# Side-chain replacements in a minibinder against a Streptomyces DUF2785 protein

A tryptophan on one of the target's helices marked this binding site, with other aromatic side chains nearby and charged residues around them. The target was a DUF2785 domain-containing protein from Streptomyces, possibly just one domain of it, and the binder was a 72-residue minibinder. All structures and outcomes here came from prediction rather than measurement, and real binding may differ.

Target sequence: MCWAGAVPGLVPEAAVRRWHAGFASWYPSERDTRGWDGSLGWLHAVAHGADAAAAFARRLPEERTGLLELCARRFTAPHTGYRYEQLEDARLARAITGILLAPGLTAEQAAGWLSVVTDALEGGGPGPVPPWAFNTFATLQALHLHLTRGLAEGGVPPHAVHVADRVAAVLRLPCGWLA

Starting binder: GPLERFDDYPRELNRRSPPRTRGSLFAAAVAAFLEAEAVEDEERRRRVLDRAEEALRRDSVSPDDVLDVLEA

Backbone model:
Amino acid sequence: MCWAGAVPGLVPEAAVRRWHAGFASWYPSERDTRGWDGSLGWLHAVAHGADAAAAFARRLPEERTGLLELCARRFTAPHTGYRYEQLEDARLARAITGILLAPGLTAEQAAGWLSVVTDALEGGGPGPVPPWAFNTFATLQALHLHLTRGLAEGGVPPHAVHVADRVAAVLRLPCGWLA
Amino acid sequence: GPLERFDDYPRELNRRSPPRTRGSLFAAAVAAFLEAEAVEDEERRRRVLDRAEEALRRDSVSPDDVLDVLEA
Repeated sequence: MCWAGAVPGLVPEAAVRRWHAGFASWYPSERDTRGWDGSLGWLHAVAHGADAAAAFARRLPEERTGLLELCARRFTAPHTGYRYEQLEDARLARAITGILLAPGLTAEQAAGWLSVVTDALEGGGPGPVPPWAFNTFATLQALHLHLTRGLAEGGVPPHAVHVADRVAAVLRLPCGWLA
Repeated sequence: GPLERFDDYPRELNRRSPPRTRGSLFAAAVAAFLEAEAVEDEERRRRVLDRAEEALRRDSVSPDDVLDVLEA
């Protein structure tokens, strides 16, 4: 659940930009991506980062495409042994769909970040599906659902069909039976 | 401001927070602050802030750690 901060006296833009710089450095590099730990409780870096990415994209419109790419770098990161078991895939899908609801994005801006995903998948090889690839497929499937249904608040993004088609094209790489 | 509400957490509980939750705390706090920023209704805004504070307390999160991360 999000913790909500200040109004009135909006967070100063200098602070938001400082926070964004720190977030961009941290999010793709965090190695402890577990949602819940029996000893430590909730950690949930992936889901909390997804919430933050969507919030940054609302406040810093010029960073929206970079934040989409950042989410992709997060869910494709190969340094984790953790498979998304605490709905991190859905939380990322919600965040990405929320960013895509923004006015003024071109179709290419809405879908171009998927090159991060296709590049990561081209680096894969035969053998068992590693945790990062599982996380990637789970997130893309959740995203397709969210794009198709839209969010309860905000509805269906302007480029949802285009992005969903591109997501399906990526999913067909491991799942050649998809239409 | 909104950062001053973190000063309500007891210091002893604050020392028990695991260091590796700093990134997750940072992300949660950023989301909370920026989300509340969009809420125009003062009563709803206060309820959003109260829920966020409760969540942080449940996780035994240090107010000093939150301020440090947000100011970094």

The binder's second helix lay across the site. Its F26, V30 and F33 met that tryptophan, target W19, while its S24, A27 and A28 gathered around target H48. At either end, binder R20 formed a salt bridge with target D32, and binder E37 with target R59.

Each candidate was built on the current lead, initially the starting binder, and compared with it. All replacements were in the binder.

## V30N and E71Q

Binder V30 rested against target W19 and F56, while E71 had no steady contact. Together, V30N and E71Q weakened predicted binding and were dropped. N30 kept the same neighbours in a shifted pose. A polar amide probably suited those aromatic rings less well than valine, though E71Q may have contributed.

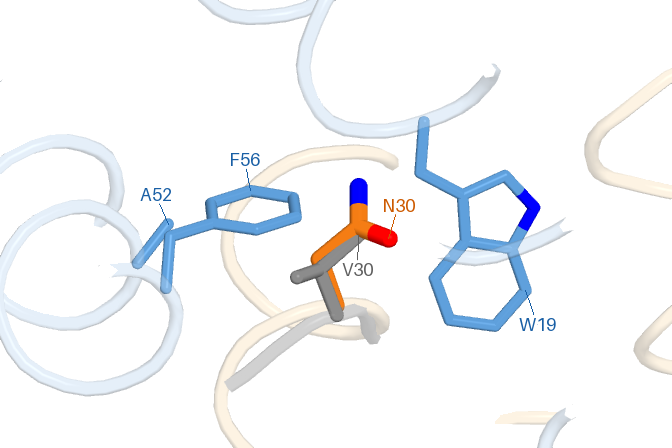
V30N beside target W19, A52 and F56, with the old side chain gray, the new one orange and target residues blue. The close-ups each come from a single predicted structure, whose polar contacts are dashed; the description keeps to bonds found in a majority of the models.

## F6L and E35K

Binder F6 had no lasting contact, and E35 only grazed target R58. With F6L and E35K in place, the model suggested much the same binding, so the current lead stayed. The binder moved, L6 reached target W19, and K35 had no steady partner. Even reversing the charge at 35 carried no evident net cost, perhaps because its contact had been marginal.

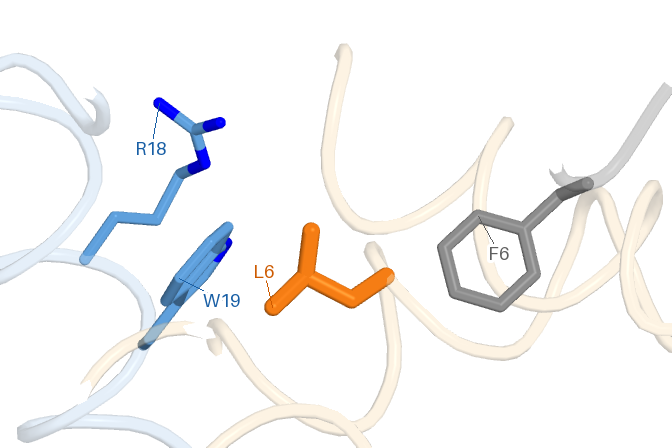
F6L near target R18 and W19, with the old binder laid onto the new pose.

## L70A and E71R

In the fourth helix, binder L70 brushed target W19 and E71 had no regular partner. L70A with E71R made little difference to predicted binding and was not kept. In the altered pose, A70 skimmed target G22 and R71 remained free. Neither original side chain seemed essential to this lead.

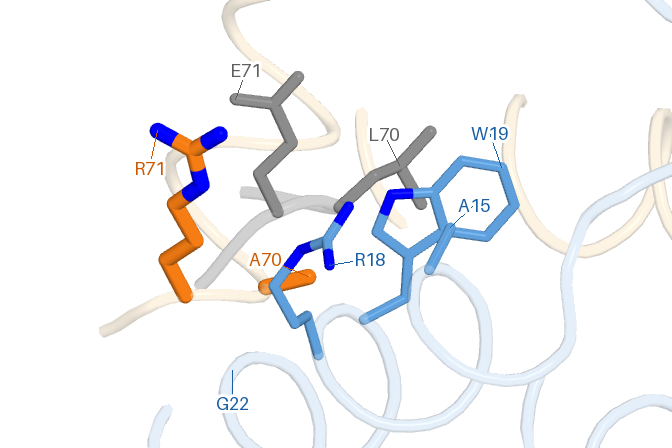
L70A and E71R near target A15, R18, W19 and G22, with the old binder laid onto the new pose.

## E37G and R51F

Besides its salt bridge to target R59, binder E37 leaned on L10 and hydrogen-bonded to the backbone of V11. Binder R51 had no steady contact. The E37G and R51F variant was predicted to bind less tightly than the current lead and was discarded.

The binder resettled, with G37 just brushing target C2, G5 and V7, and F51 unengaged. Losing the glutamate's interactions was the likeliest cause, and a new salt bridge from binder E35 to target R58 did not make up the deficit.

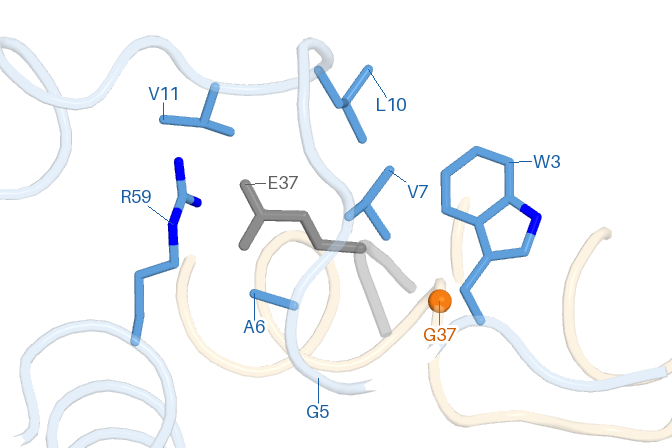
E37G with target W3, G5, A6, V7, L10, V11 and R59.

## A36P and A52L

Binder A36 had no stable contact, and A52 lightly touched target W3. The prediction for A36P with A52L was reduced binding, and the pair was set aside. Neither new residue engaged the target, and as the pose changed, binder E37 lost its hold on target L10, V11 and R59. Proline lacks the backbone NH needed for helical hydrogen bonding, so it may have distorted the helix beside E37.

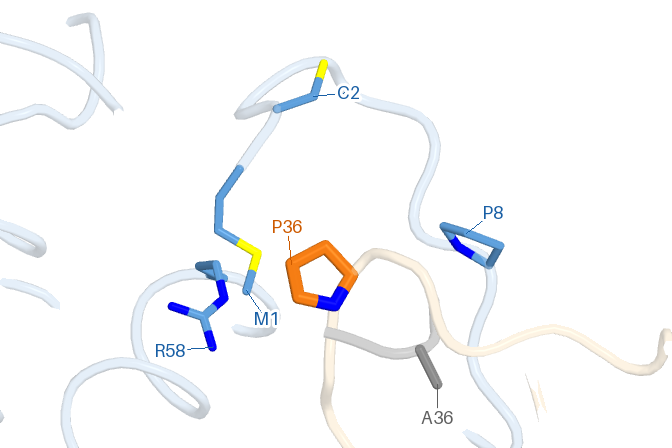
A36P with target M1, C2, P8 and R58, the old binder laid onto the new pose.

## A36F and D59N

Neither binder A36 nor D59 had a consistent target partner. With A36F and D59N, the modelled interaction was undermined, and the current lead stood. The binder shifted so that F36 grazed target V7 and N59 lay against target W42. These added contacts did not explain the decline.

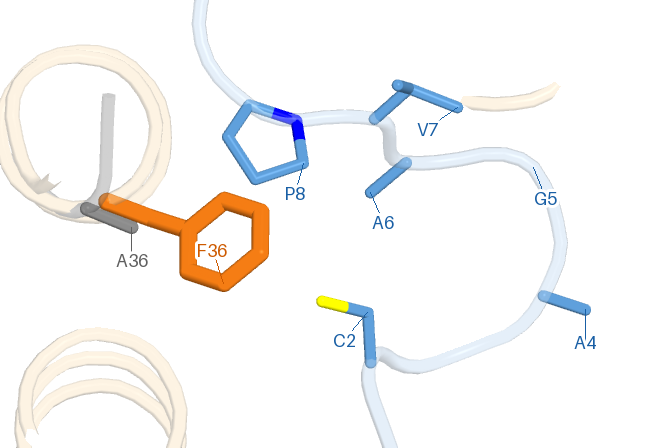
A36F with target C2, A4, G5, A6, V7 and P8.

## F26L and E37K

Binder F26 sat against target W19, and E37 engaged target L10, V11 and R59. F26L and E37K weakened predicted binding and were not adopted. The model could not place this binder reliably, so no new contacts could be read. Lysine facing target R59 would turn attraction into repulsion, and leucine would remove a ring from beside W19, but their shares could not be separated.

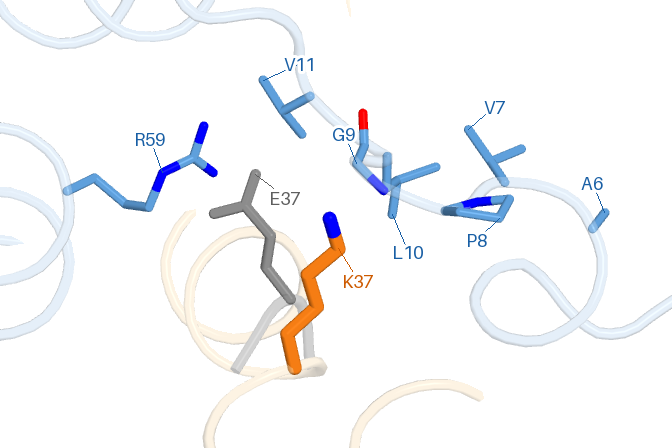
E37K with target A6, V7, P8, G9, L10, V11 and R59.

## F26M and A36M

Binder F26 contacted target W19, whereas A36 had no steady partner. With F26M and A36M in place, the binder was expected to bind worse, and both were dropped. Neither methionine held a contact, although binder P63 met target W3 in the new pose. A flexible chain may have been a poor substitute for a flat ring. Still, every candidate that changed A36 fared worse, so that position remained suspect too.

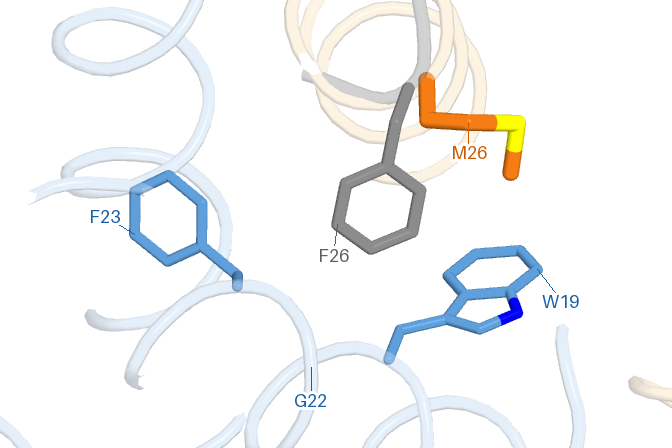
F26M beside target W19, G22 and F23.

## F26A and L34Y

Binder F26 lay on target W19, and L34 nestled among target V11, A55 and F56. F26A with L34Y hurt predicted binding and was not carried forward.

A26 lost contact, while Y34 kept target A55 and met R59 instead of V11 and F56. Binder E37 also let go of target L10 and V11. The displaced fourth helix made new contacts with target W3, F23 and R18, but these apparently could not offset the poorer fit of the second helix.

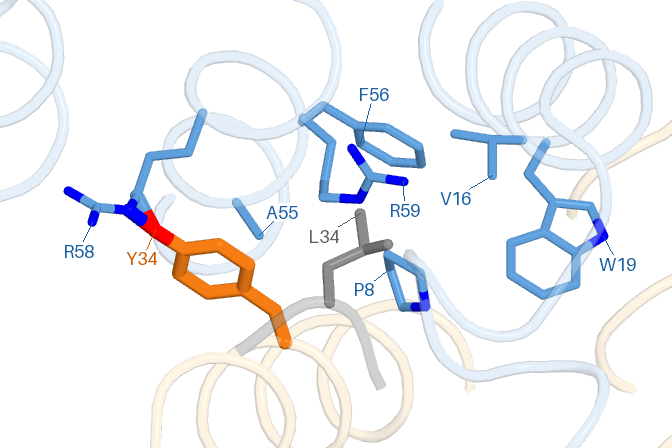
L34Y with target P8, V16, W19, A55, F56, R58 and R59.

## E35A and R45Y

Binder E35 skimmed target R58, and R45 skimmed target V7 and P8. The E35A and R45Y variant bound less tightly in the model, leaving the current lead in place. The pose moved, A35 had no lasting contact, and Y45 settled on target L10. The contacts offered no clear explanation, especially as lysine had been tolerated at 35.

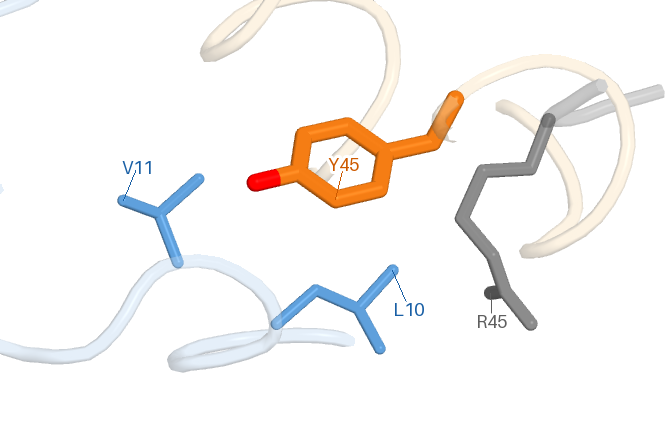
R45Y near target L10 and V11, with the old binder laid onto the new pose.

## F26W and L56M

Binder F26 touched target W19, and L56 touched target W3. For F26W with L56M, the predicted call was essentially unchanged binding, so neither was kept.

W26 retained target W19 and reached F23, while M56 lost contact. The shift also gave binder D7 a salt bridge to target R18 but broke the one between binder R20 and target D32. Of the replacements at 26, only the aromatic one appeared in a candidate that held level, suggesting that a ring mattered there.

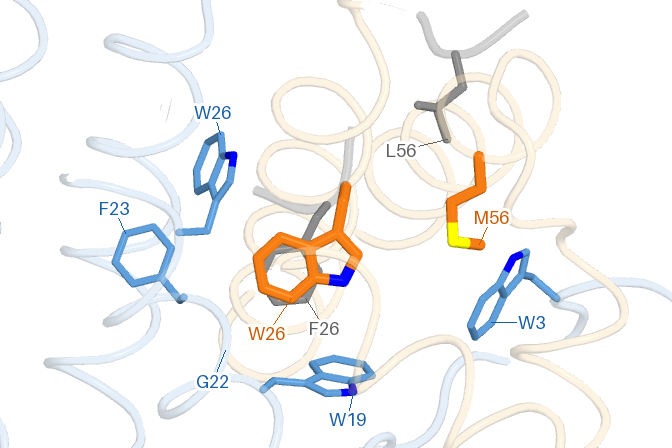
F26W and L56M with target W3, W19, G22, F23 and W26.

## A31E and L70V

Binder A31 rested on target D51, and L70 brushed target W19. A31E and L70V together undermined the computed interaction and were discarded. In a shifted pose, E31 pressed against target D51 and A52, V70 still brushed W19, and binder E35 paired with target R58. Placing one carboxylate beside another probably introduced repulsion at D51.

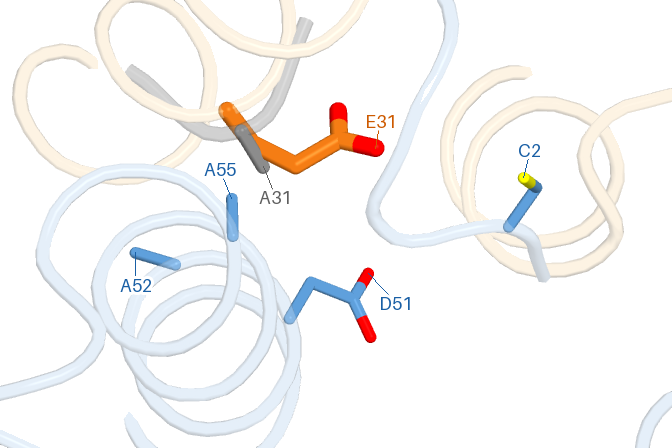
A31E with target C2, D51, A52 and A55.

## L34G and L70F

Binder L34 fitted against target V11, A55 and F56, while L70 made only glancing contact with W19. L34G and L70F weakened predicted binding and were left behind.

The binder repositioned, with F70 against target G22, F23 and W26, but G34 merely skimmed A55 and R58. Glycine removes hydrophobic bulk and tends to destabilize helices, which may have outweighed the new aromatic contacts. Both replacements tried at 34 lost target V11 and F56, hinting that leucine had the fitting shape.

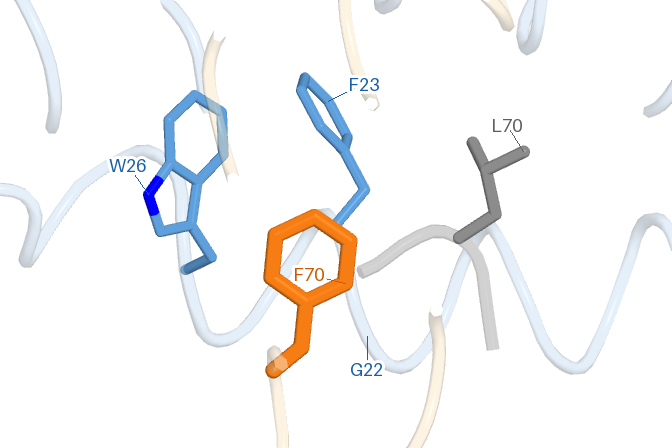
L70F beside target G22, F23 and W26, with the old binder laid onto the new pose.

## V39S and A52G

Binder V39, in a loop, had no steady contact, and A52 just reached target W3. With V39S and A52G in place, predicted binding was about the same, and the current lead was retained. The pose changed, but neither new residue engaged the target. These positions probably had little direct contact to lose.

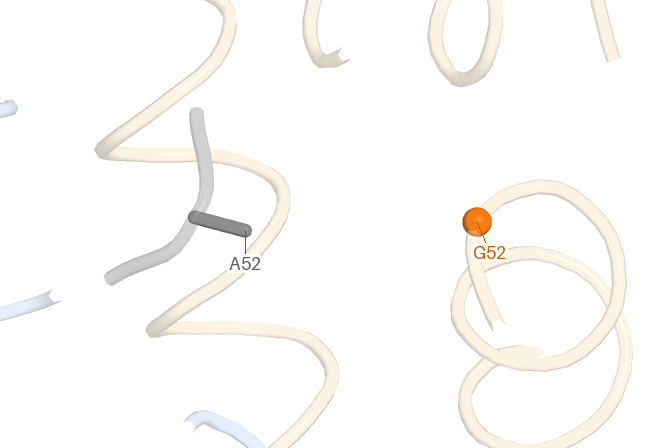
A52G, with the old binder laid onto the new pose and no target residue close enough to draw.

## A31T and F33L

Binder A31 lay against target D51, and F33 against target W3 and W19. A31T with F33L helped predicted binding, and this candidate became the current lead.

In the adjusted pose, T31 kept target D51 and hydrogen-bonded to the backbone of target A52. L33 kept W19 but released W3. Threonine plausibly offered a hydrogen bond without the negative charge that glutamate had brought to 31, although the gain could not be assigned to either replacement alone.

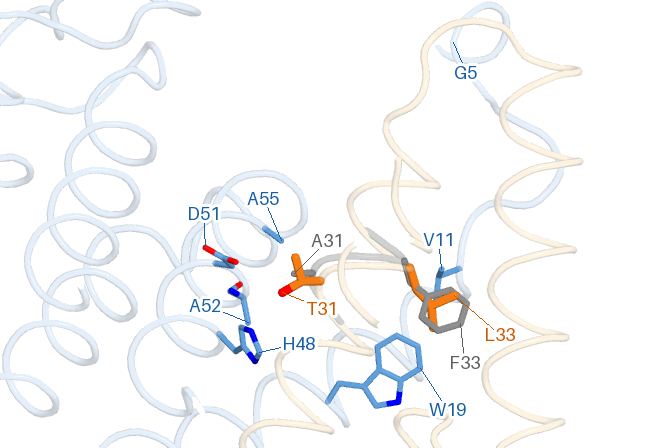
A31T and F33L with target G5, V11, W19, H48, D51, A52 and A55.

## L49V and A72P

In the new lead, binder L49 rested on target G9, and the terminal A72 had no steady contact. The L49V and A72P variant was predicted to bind less tightly and was dropped. V49 only grazed target L10, and P72 stayed unengaged. The shorter valine may have lacked the reach to sit against this target loop.

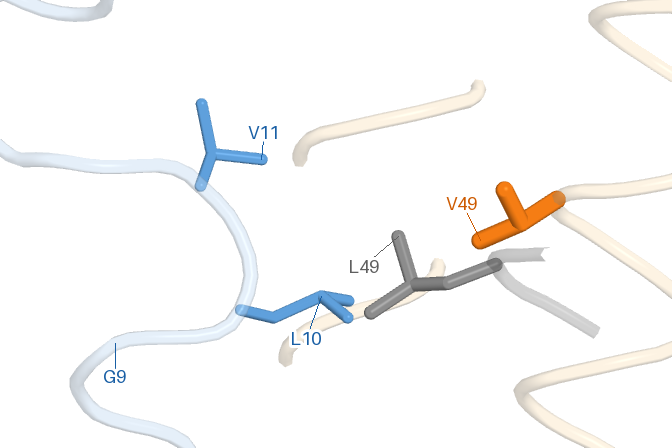
L49V beside target G9, L10 and V11.

## P19N and V66I

Neither binder P19, in the second helix, nor V66, in the fourth, had a steady target contact. P19N with V66I was predicted to enhance binding, and both joined A31T and F33L in the current lead.

Neither new side chain held a target contact either. Elsewhere, binder L34 gained target R59, and binder L49 settled against target L10 and V11. The benefit was presumably indirect, perhaps through the binder's own packing or helix geometry.

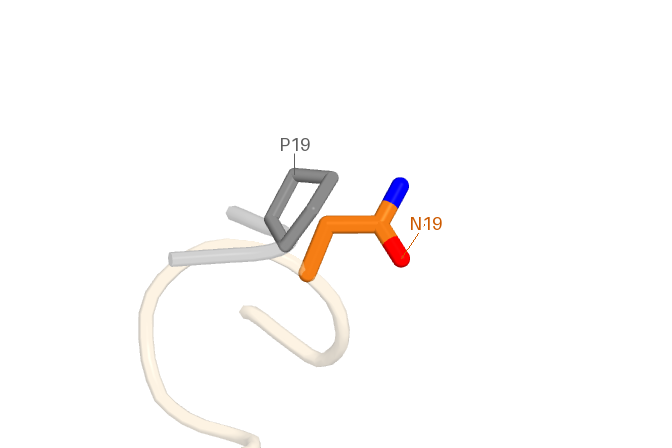
P19N, with no target residue close enough to draw.

## R16Y and S60G

Binder R16 brushed target S39 and L40, while S60, in a loop, had no regular partner. With R16Y and S60G, the modelled interaction was undermined, and neither was kept.

Y16 hydrogen-bonded to the backbone of target W42, G60 stayed free, and binder A29 met target W3. However, the shift pulled binder L49 off target L10 and V11, and binder P63 off W19. Those losses probably outweighed the gains.

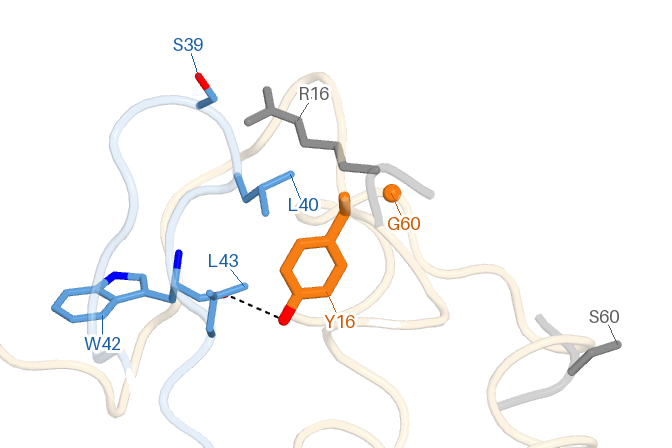
R16Y and S60G with target S39, L40, W42 and L43.

## The resulting design

The best design carried P19N, A31T, F33L and V66I. Its predicted binding was far better than that of the starting binder, and its interface was modelled with confidence.

Final binder: GPLERFDDYPRELNRRSPNRTRGSLFAAAVTALLEAEAVEDEERRRRVLDRAEEALRRDSVSPDDILDVLEA

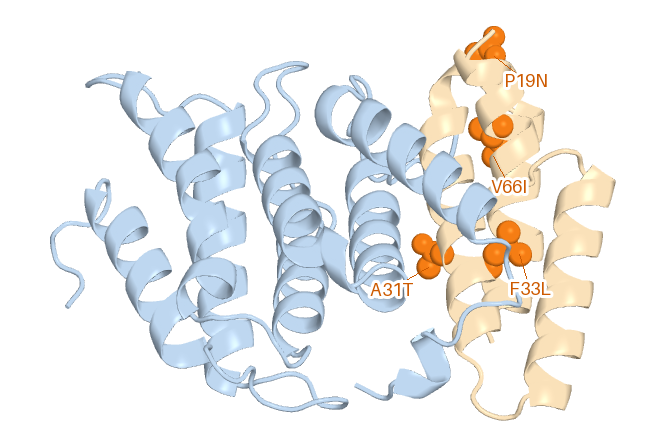
The whole final complex, with the target pale blue, the binder pale orange and side chains that differ from the start as orange spheres.

## What this target wants from a binder

The predictions favored hydrophobic cover for target W19, supplied by binder F26, V30 and L33, with P63 and L67 alongside. An aromatic ring seemed to suit 26, and leucine suited 34, against target A55, F56 and R59. Position 31 did well with a small, neutral hydrogen-bond donor near target D51 and A52. Glutamate at 37 tied target R59 to the loop holding L10 and V11, where binder L49 also rested.

Other contacts in the final model were not tested in isolation. Binder Y9, S24, A27 and A28 surrounded target H48, binder R20 paired with target D32, and binder D64, D68 and E71 formed salt bridges with target R18.

The predictions argued against non-aromatic side chains at 26, a polar amide at 30, an acid at 31, glycine or tyrosine at 34, proline or bulk at 36, loss of the acid at 37, and a shorter side chain at 49. Because replacements came in pairs, each warning remained an inference. Overall, the predictions favored preserving the fit of the second helix, since new contacts elsewhere repeatedly failed to compensate for disturbing it.